Mutational analysis of a minibinder against a bacterial family 15 glycoside hydrolase

The target was a bacterial protein of glycoside hydrolase family 15.

Target sequence: MKSLFEKWKTKEPEFDIVFRDLLFDKLTHKGGGSEQSRENRGKQFANNYELYIYAFFLGLYNNEFQPIESGTQKVSFRYQISLWGSKGNRFERKDFTNLQENMFIALVAKTDIDLVALEKGELNEDDVVKMLIKTMESYTNGGLILIKEKLEENPNYFLQPTAFLNMILNSKMD

Starting binder sequence: MSEIEKMRKIREEPKKSGKDKRKRIAVILAEILFELYKDHEEIRKILEEGIEEFKSAYELYRSLLR

In silico complex, binder last:
């Protein structure tokens, strides 16, 4: 009944729990205080999934495919992909629906799915979705590693308003 | 068109345009950044004016959406 895209959107991709404190808590969410205070703290992502999406495409752009190691403690946001960037019950939220589609297209392009076996019913659709999620988590982990390395080199790097643009510019052109 | 046929076409497209694929990813990254700063007019101006490559990505992003 549901397409692979719709099945994939119901999943809650994971990341290494280490990045929760190192990156997500530092670079996302709006704290209390003035607008000027929030800008000075370098918290430029309003939601954790915005940073996750950025990390996924950063990993893709840099060809950083880094599977999360076996035995690593992994967590999710407890929030399925279909709700990332949705205008559901919030009035001023960003609409990332096109980014969901772009992620899926990239995952299909980057995942070695046996399409003949899938067409013949020899490959289970649920297993294909697991492959797509594994690809997604691996490129996102690659992107998160790149961001972590930049933060380790300069703890104040992400206080600059151009920091995330500069990550693209410093990654090699092409 | 069937889902499998769509997937097959997606996988066959990359061989023609490796450089174009990376440009599309850069445009998506620029889209994310512009959404982050759409309510921060002064920061957006700094990004648009101060970095030549950023201006090029912004212009490419807009041309691909139209």
């Amino acid at each position: 009944m549901k397409s692979l895209f719709e099945k994939w959107k119901t999943k809650e991709p994971e990341f290494d729990i280490v990045f929760r404190d190192l990156l997500f808590d530092k670079l996302t969410h709006k704290g209390g205080g003035s607008e000027q205070s929030r800008e000075n703290r370098g918290k430029q992502f309003a939601n954790n999934y915005e940073l996750y999406i950025y990390a996924f495409f950063l990993g893709l752009y840099n060809n950083e495919f880094q599977p999360i190691e076996s035995g690593t403690q992994k967590v999710s946001f407890r929030y399925q992909i279909s709700l990332w960037g949705s205008k559901g019950n919030r009035f001023e939220r960003k609409d990332f629906t096109n980014l969901q589609e772009n992620m899926f297209i990239a995952l299909v392009a980057k995942t070695d799915i046996d399409l003949v076996a899938l067409e013949k019913g020899e490959l289970n659709e649920d297993d294909v979705v697991k492959m797509l999620i594994k690809t997604m988590e691996s490129y996102t982990n690659g992107g998160l590693i790149l961001i972590k390395e930049k933060l380790e080199e300069n703890p104040n790097y992400f206080l600059q308003p151009t920091a995330f643009l500069n990550m693209i510019l410093n990654s090699k052109m092409d | 068109m069937s889902e499998i046929e769509k997937m097959r076409k997606i996988r066959e497209e990359p061989k023609k345009s490796g450089k174009d694929k990376r440009k599309r990813i850069a445009v998506i990254l620029a889209e994310i950044l512009f959404e982050l700063y759409k309510d921060h007019e002064e920061i957006r101006k700094i990004l648009e004016e101060g970095i030549e490559e950023f201006k090029s990505a912004y212009e490419l992003y807009r041309s691909l959406l139209r």

All structures and effects on binding described here were computed predictions, not measurements.

1. The first candidate carried Ile4Asn in binder helix 1, where isoleucine had packed against target Leu118 and Glu119. Following this mutation, the binder was predicted to bind more weakly than its parent (the best design so far, here the starting sequence). It could not be placed confidently on the target, perhaps because a polar amide suited this largely nonpolar patch poorly.

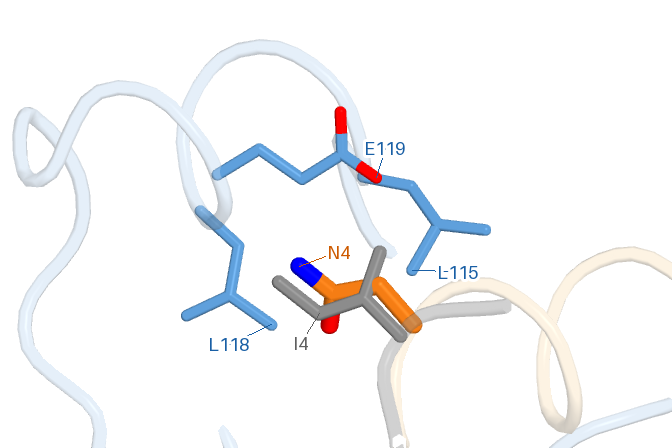
Ile4Asn is shown with target Leu115, Leu118 and Glu119, with the old side chain gray, the new one orange and the target residues blue. The close-ups each come from a single predicted structure, whose polar contacts are dashed; only those that persist from model to model count as bonds in the text.

2. Glu53Met replaced a helix 3 glutamate that had no consistent contact with the target. In silico, the candidate's affinity was on par with the parent's, and the mutation was not kept. Methionine only grazed target Leu169, probably burying too little surface to matter.

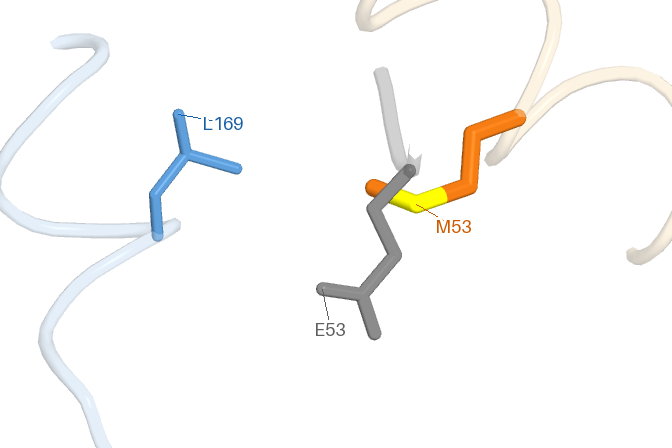
Glu53Met is shown near target Leu169, with the old binder laid onto the new pose.

3. Ile51His altered a helix 3 residue that had lightly touched target Leu165. This form was predicted to grip the target about as tightly, and the parent was retained. Histidine rested against target Leu169, while binder Ile25 lost contact with target Phe57, so the gain and loss may have offset each other.

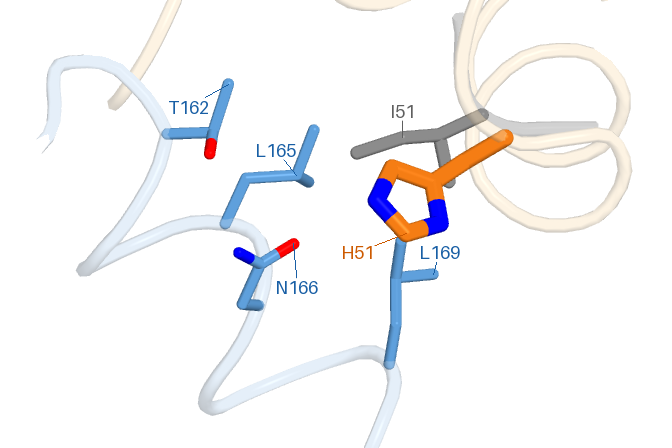
Ile51His is shown with target Thr162, Leu165, Asn166 and Leu169.

4. Glu35Tyr replaced a helix 2 glutamate that had lain against target Phe96. The mutation tended to leave predicted binding alone and was set aside. Tyrosine reached target Glu50 and Lys94 as well as Phe96, but this broader contact evidently added little.

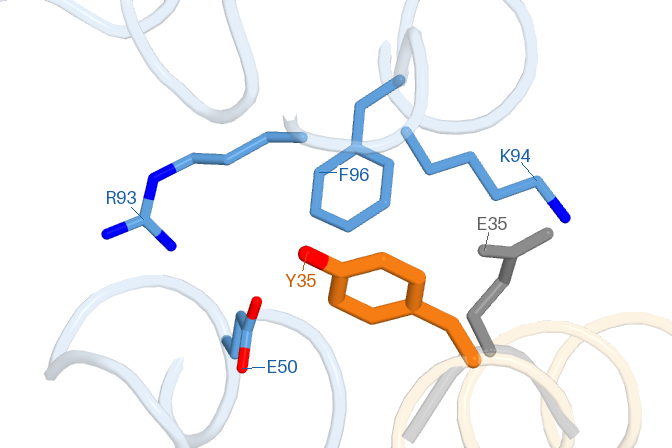
Glu35Tyr is shown with target Glu50, Arg93, Lys94 and Phe96.

5. Ile28Val and Leu36Val shortened two helix 2 side chains, the first of which had touched target Phe57 and Asn102, and the second target Phe45. Were both made, binding would be expected to stay much the same, and neither was adopted. Both valines kept those partners, and Val36 added target Gln44, suggesting that smaller hydrophobic residues sufficed.

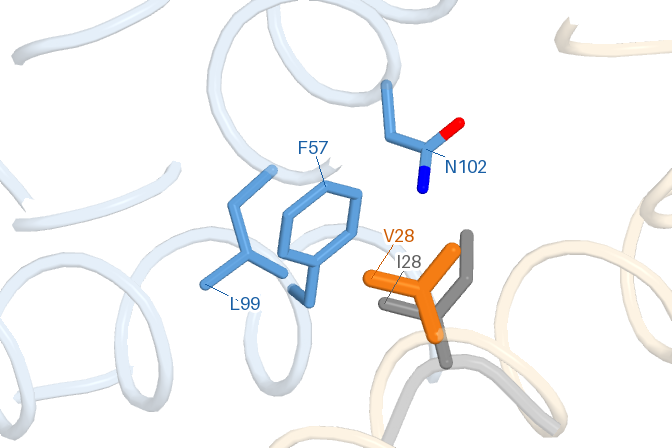
Ile28Val is shown with target Phe57, Leu99 and Asn102.

6. Glu3Phe replaced a helix 1 glutamate that had contacted target Ser3 and Leu4 and hydrogen-bonded to the Leu4 backbone. Following this mutation, predicted binding was weaker, and the parent stood. No reliable bound arrangement emerged; the inability of a phenyl ring to reproduce that hydrogen bond was a plausible cause.

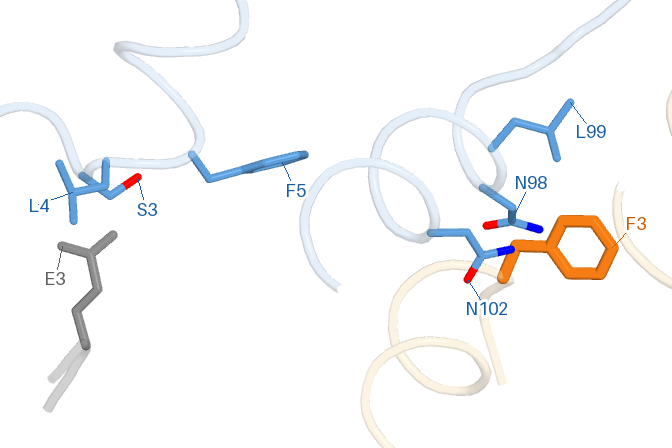
The Glu3Phe variant is laid onto the earlier design's pose, with target residues including Ser3, Leu4 and Phe5.

7. Ile43Leu changed a helix 3 residue that had packed against target Pro161. Computed affinity was level with the parent's, so isoleucine stayed. Leucine made the same contact, which apparently did not depend on where the side chain branched.

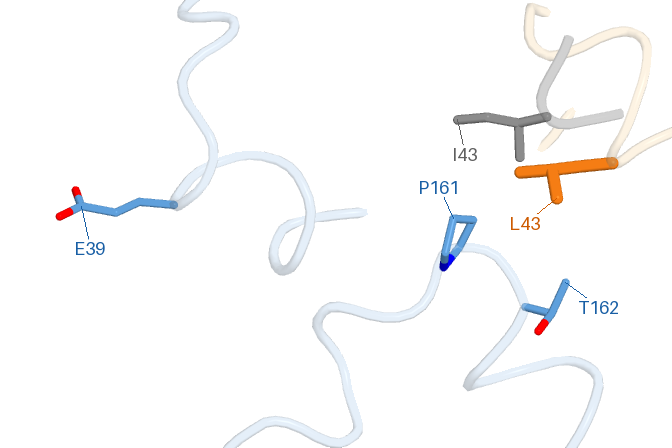
Ile43Leu is shown with target Glu39, Pro161 and Thr162.

8. Pro14His in helix 1 and Arg24Phe in helix 2 replaced two residues without persistent target contacts. The doubly mutated form was predicted to grip the target far more tightly and became the parent. His14 packed against target Ala109 and Lys110, and Phe24 against target Asn102 and Ile105. Among other shifts, binder Glu3 and Arg11 gained hydrogen bonds to the target backbone at Phe5 and Thr111, respectively. Removing proline may have steadied the helix, and phenylalanine may have covered nonpolar surface better than arginine, but neither mutation was tested alone.

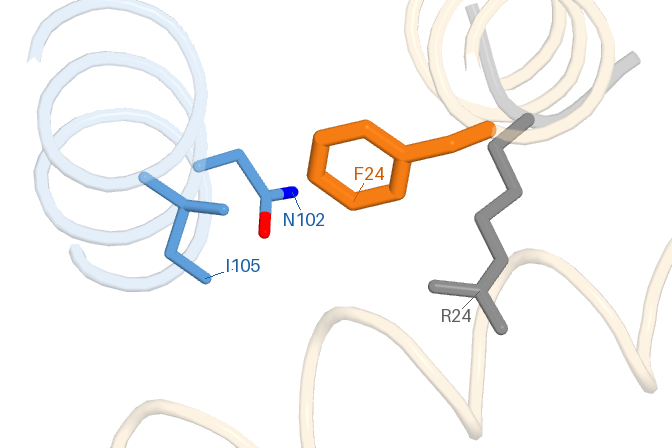
Arg24Phe is shown with target Asn102 and Ile105.

9. Glu31Gln in helix 2 and Tyr58Asn in helix 3 both concerned target Asn102, which the glutamate had brushed and the tyrosine had hydrogen-bonded. The pair worsened predicted binding greatly and was rejected. Gln31 only skimmed target Asn98, Leu99 and Asn102, while Asn58 lay near Asn102 without the hydrogen bond. Asparagine was probably too short to replace tyrosine, although the two mutations could not be separated.

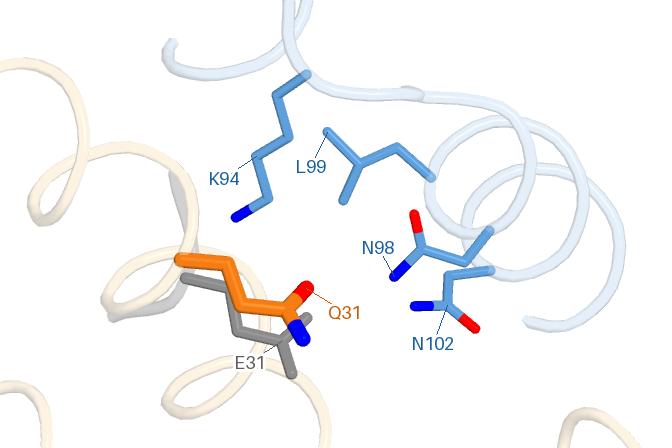
Glu31Gln is shown with target Lys94, Asn98, Leu99 and Asn102.

10. His14Met and Tyr61Thr replaced the binder histidine beside target Ala109 and Lys110 and a helix 3 tyrosine lying on target Ile105. If both were made, binding would be expected to suffer severely, so the parent was kept. Met14 retained only Ala109, Thr61 scarcely reached Ile105, and binder Ile10 and Arg11 lost their packing against Ala109. Poorer coverage of this target helix was a likely reason, though either mutation could have been responsible.

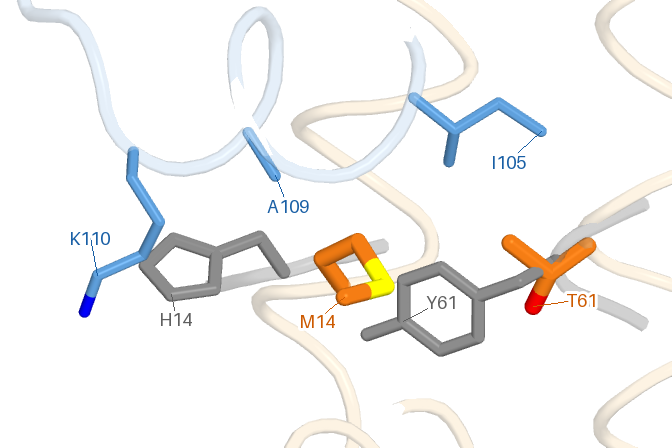
His14Met and Tyr61Thr are shown with target Ile105, Ala109 and Lys110.

11. Tyr58Ser changed only the tyrosine that hydrogen-bonded to target Asn102. Following this mutation, modelled binding was far weaker, and the candidate was dropped. Serine made no lasting target contact, and binder Phe24 also lost its contact with Asn102. Together with candidate 9, this suggested that a polar group at position 58 was insufficient without the reach or bulk of the ring.

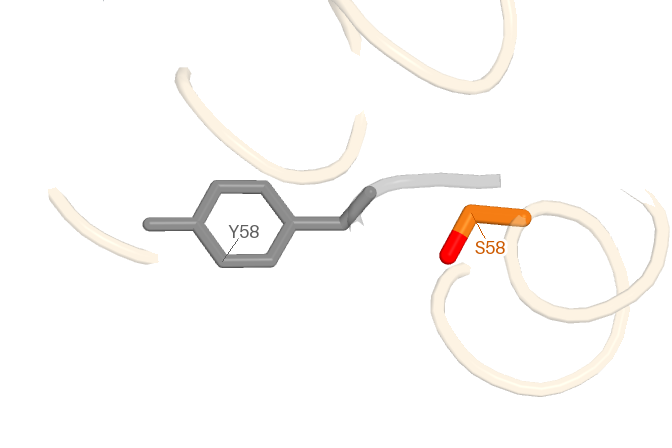
Tyr58Ser is shown with the old binder laid onto the new pose and no target residue close enough to be drawn.

12. Ile4Thr altered the isoleucine that rested on target Leu118 and Glu119. In silico, affinity declined sharply relative to the parent, which was retained. Threonine touched target Leu115 and Glu119, while binder Arg11 and Arg22 each lost a hydrogen bond to the target backbone. As with asparagine, a smaller, polar side chain seemed ill suited to the target's leucines.

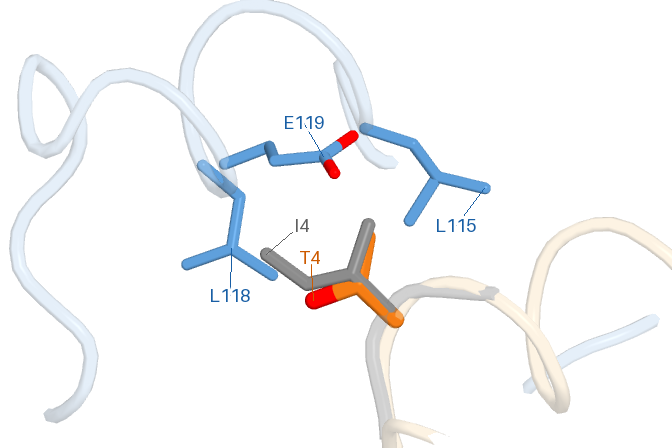
Ile4Thr is shown with target Leu115, Leu118 and Glu119.

13. Leu65Trp enlarged a residue near the end of helix 3 that had contacted target Glu101, Phe104 and Ile105. The tryptophan form was predicted to grip the target more tightly and became the parent. It kept those partners and added target Phe5, so the broad indole ring probably filled this hydrophobic site more completely.

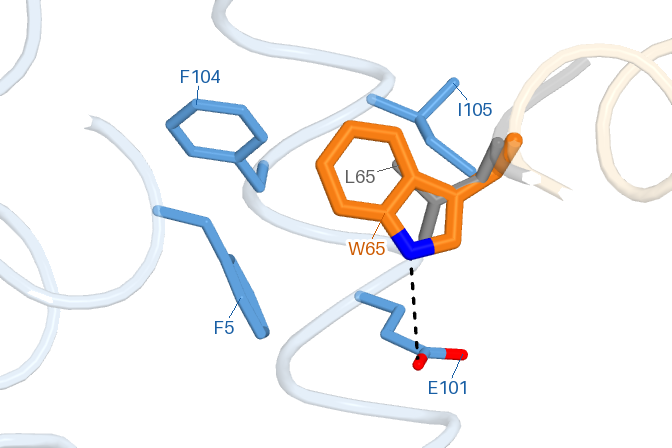
Leu65Trp is shown with target Phe5, Glu101, Phe104 and Ile105.

14. Arg22Met replaced a helix 2 arginine that had packed against target Tyr61 and Met173 and hydrogen-bonded to the target backbone at Tyr61 and Lys172. The mutation tended to leave computed binding unchanged and was not carried forward. Methionine preserved only the packing against target Tyr61, implying that the other contacts contributed little on balance.

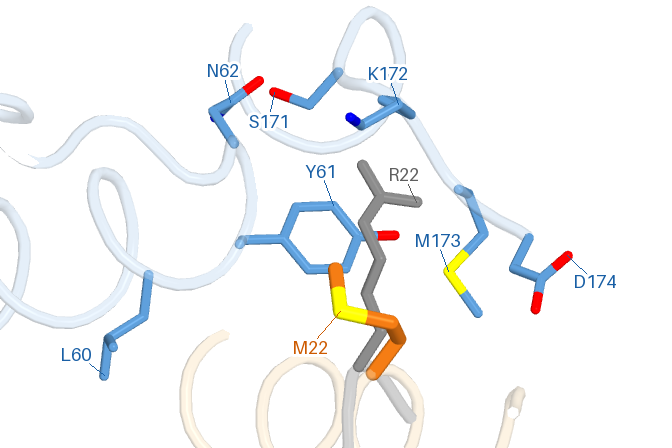
Arg22Met is shown with target residues including Tyr61, Lys172 and Met173.

15. Gly50Ile added a side chain at a helix 3 position with no stable target contact. Were it made, binding would be expected to improve, and this candidate became the parent. Ile50 lightly touched target Leu165 and Leu169, and binder Ile46 now packed against Leu165. The benefit may have come from extending the hydrophobic surface or from stiffening the helix by removing glycine.

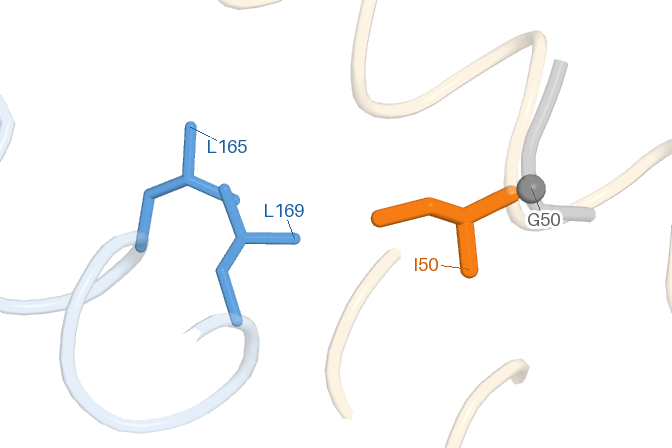
Gly50Ile is shown with target Leu165 and Leu169.

16. Ile4Leu exchanged the isoleucine against target Leu118 and Glu119 for its isomer. Following this mutation, the binder was predicted to bind about as strongly as before, and the parent stood. Leucine contacted target Leu115 and Glu119, just as threonine had. Hydrophobic bulk therefore seemed to explain the results at position 4 better than the particular residues touched.

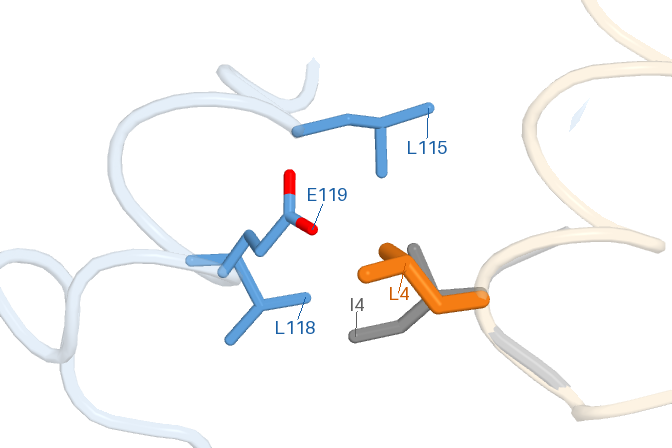
Ile4Leu is shown with target Leu115, Leu118 and Glu119.

17. Glu3Asp and Glu35Gln altered two binder glutamates. Glu3 had packed against target Ser3 and Leu4 and hydrogen-bonded to the backbone of Leu4 and Phe5, while Glu35 had formed a salt bridge with target Lys94. In silico, affinity declined relative to the parent, and neither mutation was kept. Asp3 only grazed Ser3 and Leu4, and Gln35 merely brushed Lys94. Aspartate may have been too short for the hydrogen bonds, but the lost charge at position 35 could also have contributed.

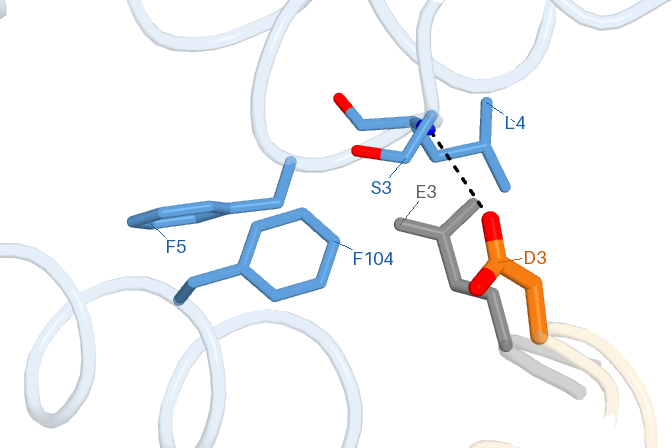
Glu3Asp is shown with target Ser3, Leu4, Phe5 and Phe104.

The best design overall was candidate 15, which carried Pro14His, Arg24Phe, Gly50Ile and Leu65Trp. Its interface was modelled with confidence, and its predicted binding was far better than that of the starting design.

Final binder sequence: MSEIEKMRKIREEHKKSGKDKRKFIAVILAEILFELYKDHEEIRKILEEIIEEFKSAYELYRSLWR

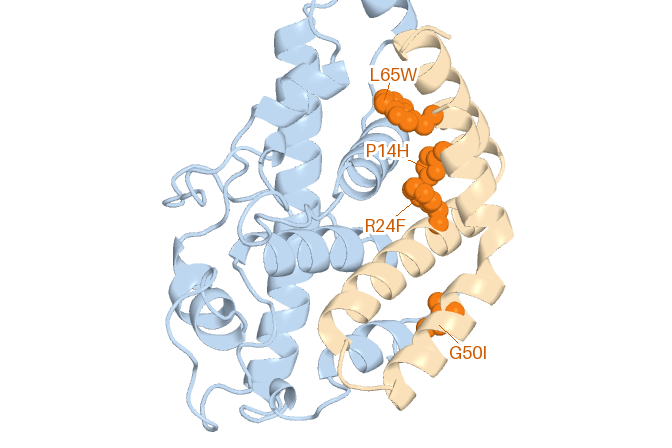
The final complex is shown with the target pale blue, the binder pale orange and the side chains that differ from the start as orange spheres.

Overall, the predictions favored broad hydrophobic coverage of this target, supported by polar side chains long enough to reach their partners. Binder Ile25, Ile28, Leu29, Ile32 and Leu33 covered the surface around target Tyr54, Phe57 and Tyr61, although only position 28 was varied. Around target Asn102, Ile105 and Ala109, the predictions favored rings on the binder: Trp65, a hydrogen-bonding Tyr58 and, on the evidence of paired mutations only, His14, Phe24 and Tyr61. They also favored isoleucine or leucine at binder position 4, isoleucine over glycine at 50, and glutamate at 3 to engage the target backbone. Binder positions 22, 28, 35, 36, 43, 51 and 53 each tolerated a substitution without predicted gain. The changes to avoid, by these predictions, were small polar residues at position 4 or 58, phenylalanine at 3, and the pairs His14Met with Tyr61Thr and Glu3Asp with Glu35Gln.